Biochemist: An arginine sits on a target loop, a few residues past a proline and close to the edge of a sheet. The protein is a DOMON-like domain-containing protein from Alphaproteobacteria, possibly just one domain of it, and its partner is a 63-residue minibinder.

Target: MLIAHPEAPARAVESVEVQFELSPDGALWLRYHIEVPETDLTLPDPAERDRADGLWKTTCCELFLKQPGEPGYLEFNFSPSSQWAAYRFASYRDGGENLDIEPPAIFLDCSASHLALEATVQLPRGWTDAPLLAALSAVVEETDGTKSYWALRHPPGKPDFHHPDCFALTLGAPPPA

Starting binder: RFEVEIIPFVDKDGDIETVKVLKFKDSDGEVYVHAFFYDKNGKERRRLLMPYEELLRILEERR

Here is the predicted structure of the unmutated complex.
């Protein structure tokens, strides 16, 4: 269950939940479920599956991954348009260079009471050998322009999904030999 | 590139009258779609992003 940022309350969004499963071959499957009347939800226009920047400006599902003890992290954005982004940061908000990955497969079902978005990301080599820290988040835009920011945890102040405090989930890896 | 397909469609309950399908190909040559389901008043009731073959299965089950 993700938590709405208290300084940006939602209007019609009731909840945001994320299911996830990391496979032994390094495929990370995610399913975001946003409980909201579809008539109150703003979705981006459909597009060809392709990389794009600025997807977070409207409804967008996000994943951050960090290797414990390292300053760097990865950011993934999954849009209902089918577009996606992947970035590598050397440290907190330092870098943001495109990460070269296989395009994530995004699937969507948006109906009367919810949006379900599934994405599968093949993790880069070297990211499957040890446990990872993850942050799960979403930006949800409503038809009246209200934006809410959902995360596992929020630091004090304005919404900031990049903040180290947001990495509240441990994803498993094979046991050490 | 994408192709547009309009499917005249009345489901079992008569709630849906039209399905608009935007068809795209992945780099692997697989066809995926954005599908829009409209009721008789032209209101969008459902939006899907999925493989084209899966959409066709859904439509057959709802006929």
């Amino acid at each position: 269950m993700l938590i709405a940022h208290p300084e940006a309350p939602a209007r019609a969004v009731e909840s945001v939940e994320v299911q996830f499963e990391l496979s032994p071959d390094g495929a990370l499957w995610l399913r975001y479920h946003i409980e909201v009347p579809e008539t109150d939800l703003t979705l981006p226009d459909p597009a060809e599956r392709d990389r794009a920047d600025g997807l977070w400006k409207t409804t967008c599902c996000e994943l951050f991954l960090k290797q414990p003890g390292e300053p760097g992290y990865l950011e993934f954005n999954f849009s209902p348009s089918s577009q996606w982004a992947a970035y590598r940061f050397a440290s907190y908000r330092d870098g943001g260079e495109n990460l070269d990955i296989e395009p994530p497969a995004i699937f969507l079902d948006c109906s009367a009471s919810h949006l379900a978005l599934e994405a599968t990301v093949q993790l880069p080599r070297g990211w499957t050998d040890a446990p990872l820290l993850a942050a799960l988040s979403a930006v949800v835009e409503e038809t009246d322009g209200t934006k809410s920011y959902w995360a596992l945890r929020h630091p004090p102040g304005k919404p900031d999904f990049h903040h180290p405090d947001c990495f509240a989930l441990t994803l498993g890896a094979p046991p050490p030999a | 590139r994408f192709e547009v397909e309009i499917i005249p469609f009345v489901d079992k309950d008569g709630d849906i009258e039209t399905v608009k399908v935007l068809k795209f190909k992945d780099s692997d040559g697989e066809v995926y779609v954005h599908a829009f389901f409209y009721d008789k008043n032209g209101k969008e009731r459902r939006r899907l992003l999925m493989p084209y073959e899966e959409l066709l299965r859904i439509l057959e089950e709802r006929r």

How do they meet?

Structural biologist: The binder's second and third strands cover the target loop from P46 to R49, while its fourth strand pairs with the target's backbone at L108 and C110. All the structures and binding effects here are computed, not measured, and may be mistaken.

Biochemist: What does the first round, F24Q/D26S on the binder's second strand, do?

Structural biologist: Affinity is expected to stay about the same. Binder D26 gives up its salt bridge to target R49, but Q24 hydrogen-bonds to that arginine's backbone, and binder F2 settles onto the loop. Gains and losses may cancel. The starting design remains the current lead.

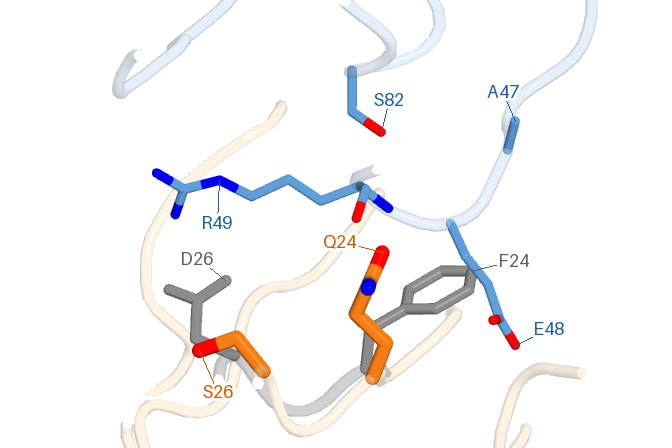
F24Q/D26S beside target A47, E48 and R49, with old side chains gray, new ones orange and target residues blue. Each close-up shows one of several predicted models, with close polar atoms joined by dashes; the text follows the consensus of the predictions, so the two can differ.

Biochemist: And L49H, on the fourth strand?

Structural biologist: No real change in affinity is predicted, so it is not kept. The leucine lies against target S82, I106, F107 and L108. Histidine loses I106 and F107 but hydrogen-bonds to target R49, perhaps a fair exchange.

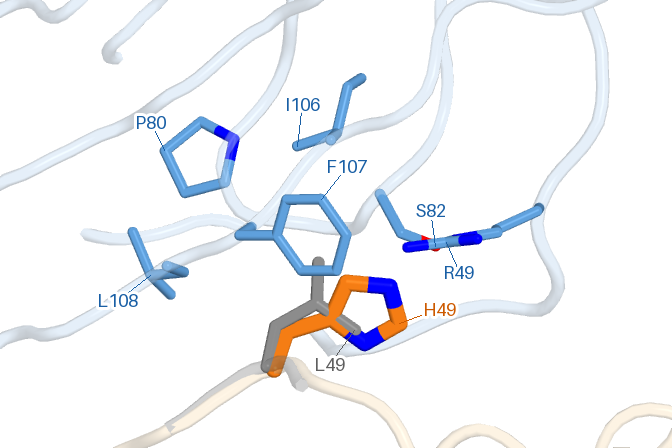
L49H with target R49, S82, I106, F107 and L108.

Biochemist: What about R46H, on the same strand?

Structural biologist: That is expected to reduce affinity sharply. Binder R46 forms a salt bridge with target D109 and rests on S111, whereas the variant has no reliable placement. Histidine is shorter and mostly neutral, so it probably cannot replace that charge pair.

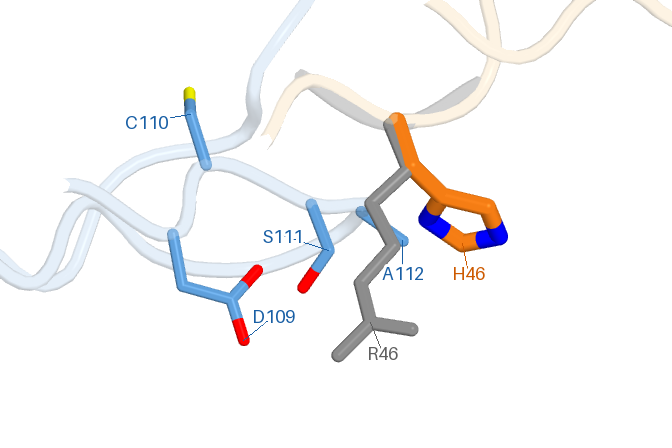
R46H overlaid on the earlier pose, near target D109 and S111.

Biochemist: How does L49A fare?

Structural biologist: It is expected to reduce affinity. Alanine keeps the backbone hydrogen bond to target L108 but no longer reaches S82, I106 or F107. Since histidine is tolerated, the problem seems to be lost bulk.

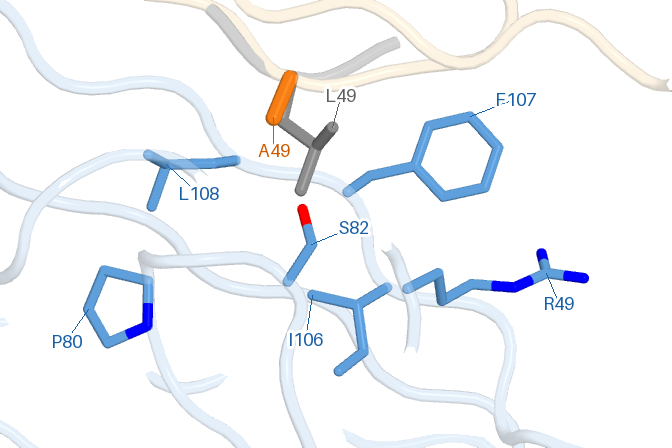
L49A with target S82, I106, F107 and L108.

Biochemist: Next is R1G/Y32W, at the binder's tip and on its third strand.

Structural biologist: This pair is expected to enhance affinity and becomes the current lead. The tyrosine lies on target R49 and hydrogen-bonds to its backbone. Tryptophan gives up that bond, but its broader ring spans target R49, A105 and F107. Where binder R1 only grazes target E48, G1 bonds to it through the backbone, and binder F2 moves onto target P46, A47 and E48. Either swap could contribute.

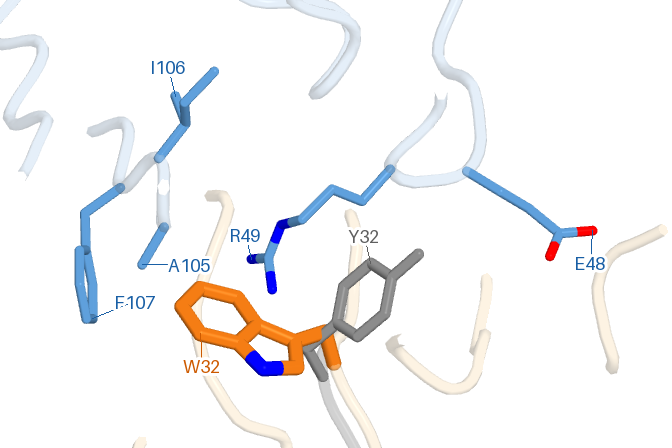
Y32W with target R49, A105 and F107.

Biochemist: What happens with D26K/S27I, where the second strand runs into a loop?

Structural biologist: The pair is expected to reduce affinity greatly, and no dependable pose emerges. Binder S27 has no lasting target contact, while D26 pairs with target R49. Serine at 26 is tolerated in round one, so repulsion from lysine seems likelier than the lost bridge alone, though the isoleucine may matter too.

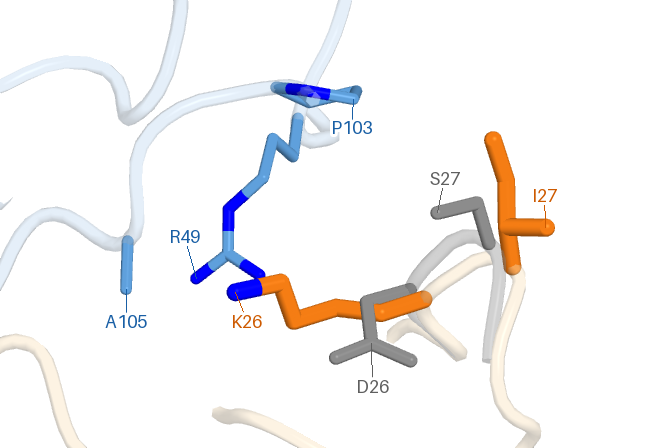
D26K/S27I overlaid on the earlier pose, near target R49, P103 and A105.

Biochemist: And D28R, in that binder loop?

Structural biologist: It is expected to enhance affinity, and it joins R1G/Y32W in the current lead. The aspartate makes no regular contact, and the arginine just brushes target E102. Binder L49 also regains target F107. A positive charge near a glutamate may help, but so faint a contact is only a partial explanation.

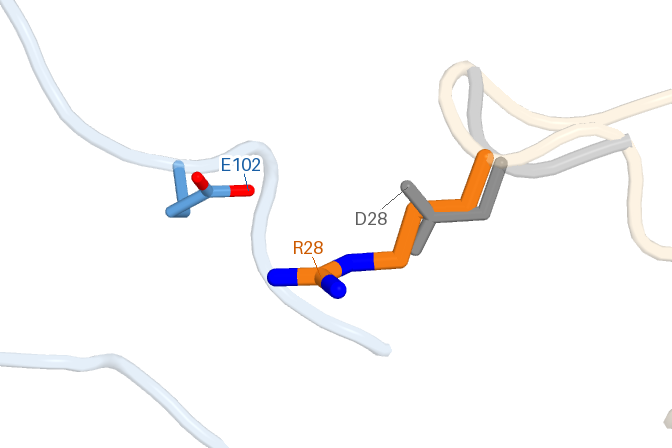
D28R with target E102.

Biochemist: What about K43L, in the loop before the fourth strand?

Structural biologist: Predicted affinity is essentially unchanged, and the swap is left out. The lysine only skims target T39 and the leucine finds no stable partner, so little seems to be at stake.

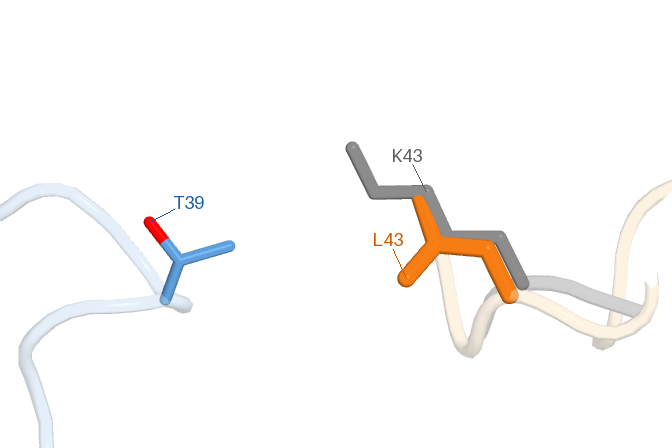
K43L with target T39.

Biochemist: How about F24V/W32F, on the second and third strands?

Structural biologist: Together they are expected to reduce affinity substantially. Binder F24 covers target E48 and R49, but valine reaches only E48. F32 still meets target R49 and F107, with a smaller ring. Less buried surface is a plausible cause, though this round cannot separate the swaps.

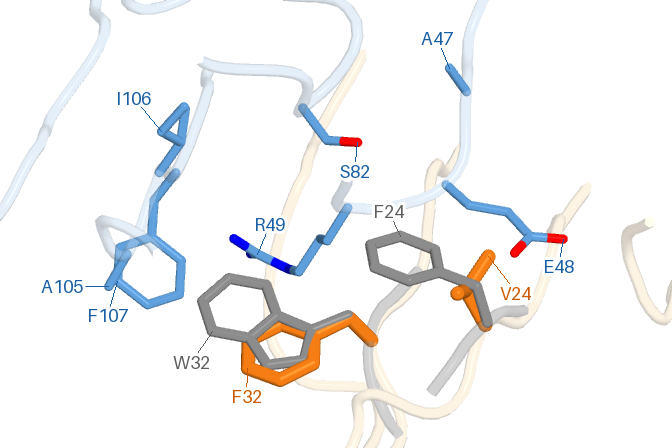
F24V/W32F with target E48, R49 and F107.

Biochemist: And F2K/L48V, near the tip and on the fourth strand?

Structural biologist: Expect this pair to reduce affinity by a wide margin. Lysine abandons the phenylalanine's contacts with target P46, A47 and E48, while valine touches target D109 as leucine does. That points toward position 2, without clearing the valine.

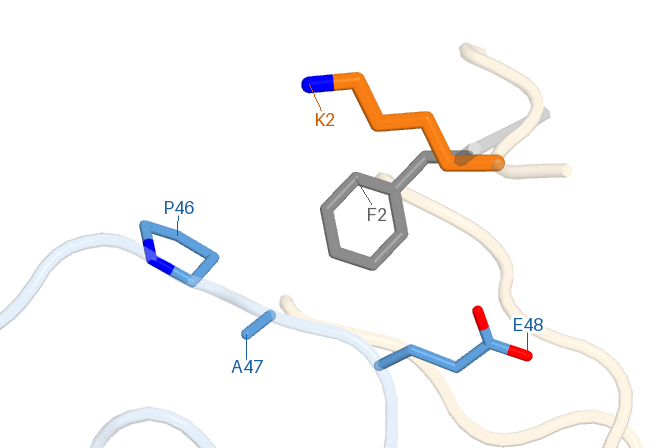
F2K with target P46, A47 and E48.

Biochemist: What does W32F do alone?

Structural biologist: Even alone, it is expected to reduce affinity strongly. The smaller ring holds target R49 but now misses F107, and binder F2 lifts off the loop. Tryptophan's breadth apparently helps seat the binder, and its loss could account for the F24V/W32F result.

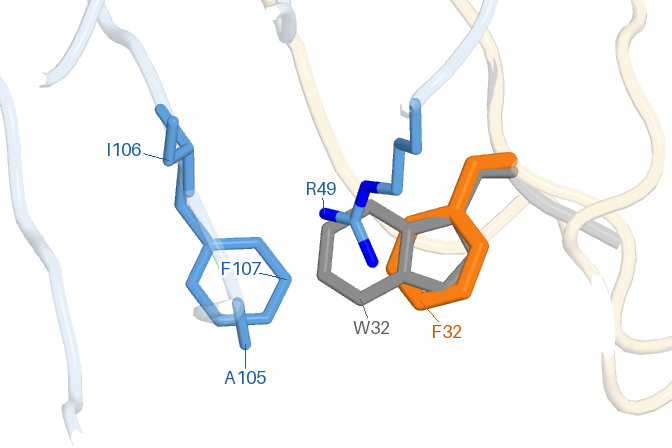
W32F with target R49 and F107.

Biochemist: What about R45L/R47Y, on the fourth strand?

Structural biologist: These swaps are expected to reduce affinity severely, leaving the binding mode uncertain. In the current lead, binder R45 lightly touches target C110, S111 and A112, while R47 lies along target L43 and L108 and pairs with the C110 backbone. A rigid ring may fit poorly where a flexible chain lies, but neither swap is isolated.

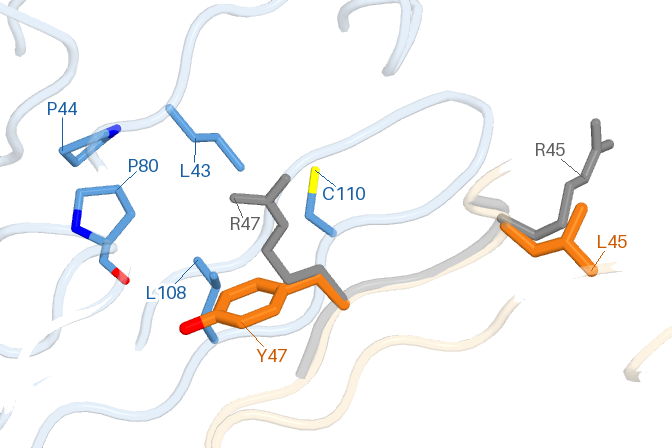
R45L/R47Y overlaid on the earlier pose, near target L43, L108 and C110.

Biochemist: And R46N?

Structural biologist: Asparagine is expected to reduce affinity steeply, again without a trustworthy pose. Like histidine, it lacks the reach and steady positive charge of binder R46, which supports the importance of the salt bridge to target D109.

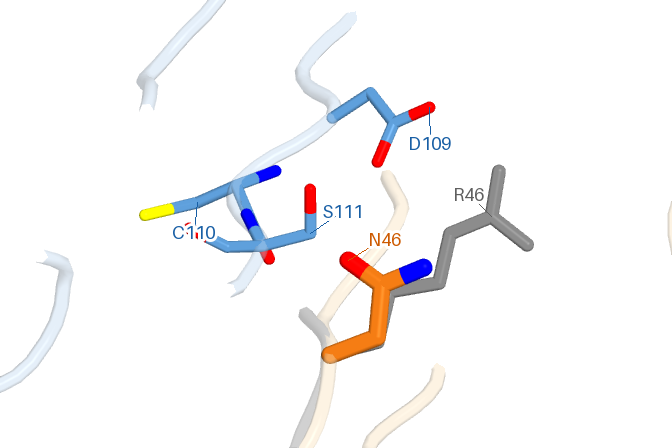
R46N overlaid on the earlier pose, near target D109, C110 and S111.

Biochemist: How does F2V do?

Structural biologist: It too is expected to reduce affinity considerably. Valine loses the ring's hold on target P46, A47 and E48, and binder G1 loses its bond to E48. Being hydrophobic seems insufficient here, and with lysine also failing to engage, a broad ring looks important.

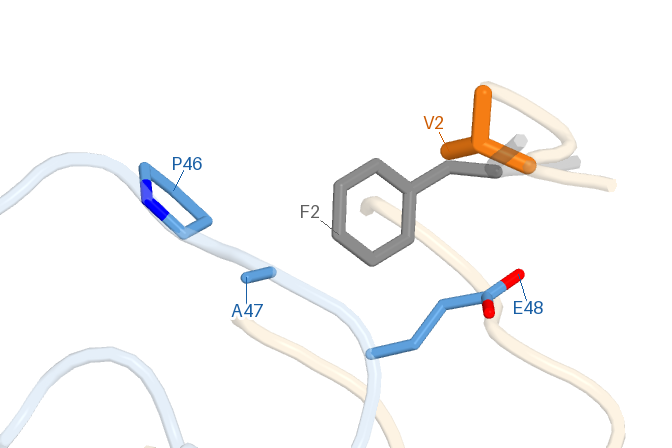
F2V with target P46, A47 and E48.

Biochemist: What follows from E44D/L49K, just before and on the fourth strand?

Structural biologist: The combination is expected to reduce affinity markedly, and the binder adopts a different pose. Binder E44 only grazes target E38, whereas D44 hydrogen-bonds to target Q19. Lysine keeps none of the leucine's contacts. A charge may be unwelcome on that largely hydrophobic patch near target R49, though E44D could share the blame.

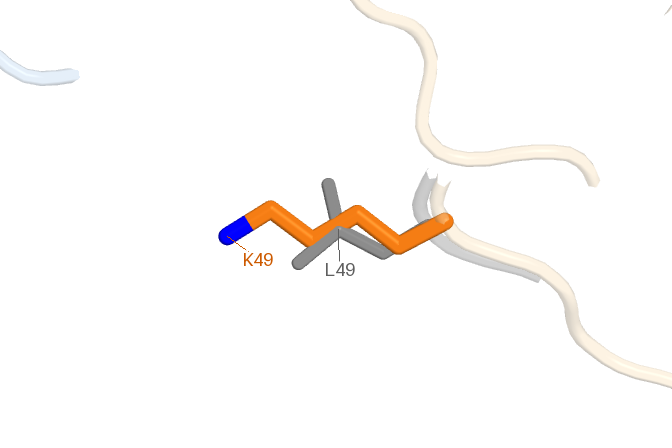
L49K, with the old binder overlaid on the new pose and no target residue near enough to draw.

Biochemist: And R28K/R46H?

Structural biologist: It is expected to reduce affinity heavily, with no convincing pose. The current lead has binder R28 brushing target E102 and binder R46 paired with target D109. R46H alone has a similar effect in round three, so this says little about lysine at 28.

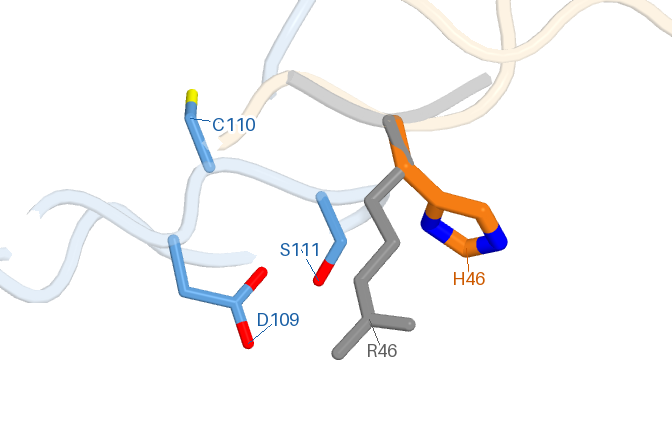
R46H overlaid on the earlier pose, beside target D109, C110 and S111.

Biochemist: Which design comes out best overall?

Structural biologist: The one carrying R1G/D28R/Y32W. Its interface is modelled with confidence, and the swaps together are expected to enhance affinity greatly over the start.

Final binder: GFEVEIIPFVDKDGDIETVKVLKFKDSRGEVWVHAFFYDKNGKERRRLLMPYEELLRILEERR

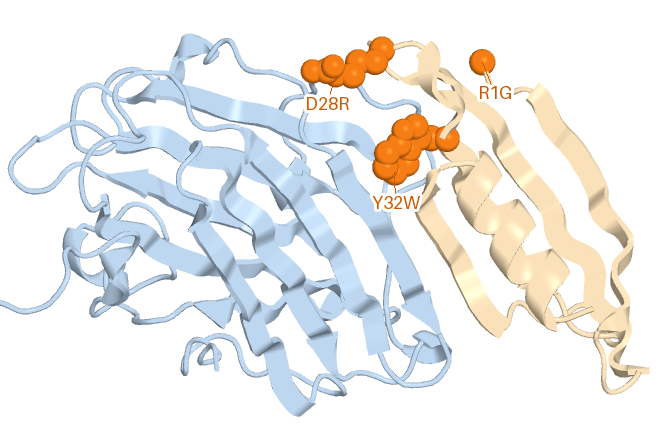
The final complex, with the target pale blue, the binder pale orange and side chains that differ from the start as orange spheres.

Biochemist: So what does this target want from a binder?

Structural biologist: The predictions favor broad rings over the target loop: phenylalanine at binder position 2 across P46 to E48, and tryptophan at 32 linking target R49 and F107. Binder L22, H34 and F36 also surround target P46, though no round varies them.

Along the sheet edge, they favor backbone pairing from binder 47 and 49, arginine at 46 for target D109, and a sizeable uncharged side chain at 49, either leucine or histidine. Arginine is preferred to aspartate at binder 28, and glycine at 1 is supported only alongside W32.

They disfavor shrinking binder 2, 32 or 49 and giving up the arginine at 46. Less certainly, since these swaps come in pairs, they argue against lysine at 26 or 49 and against replacing the arginines at 45 and 47 together.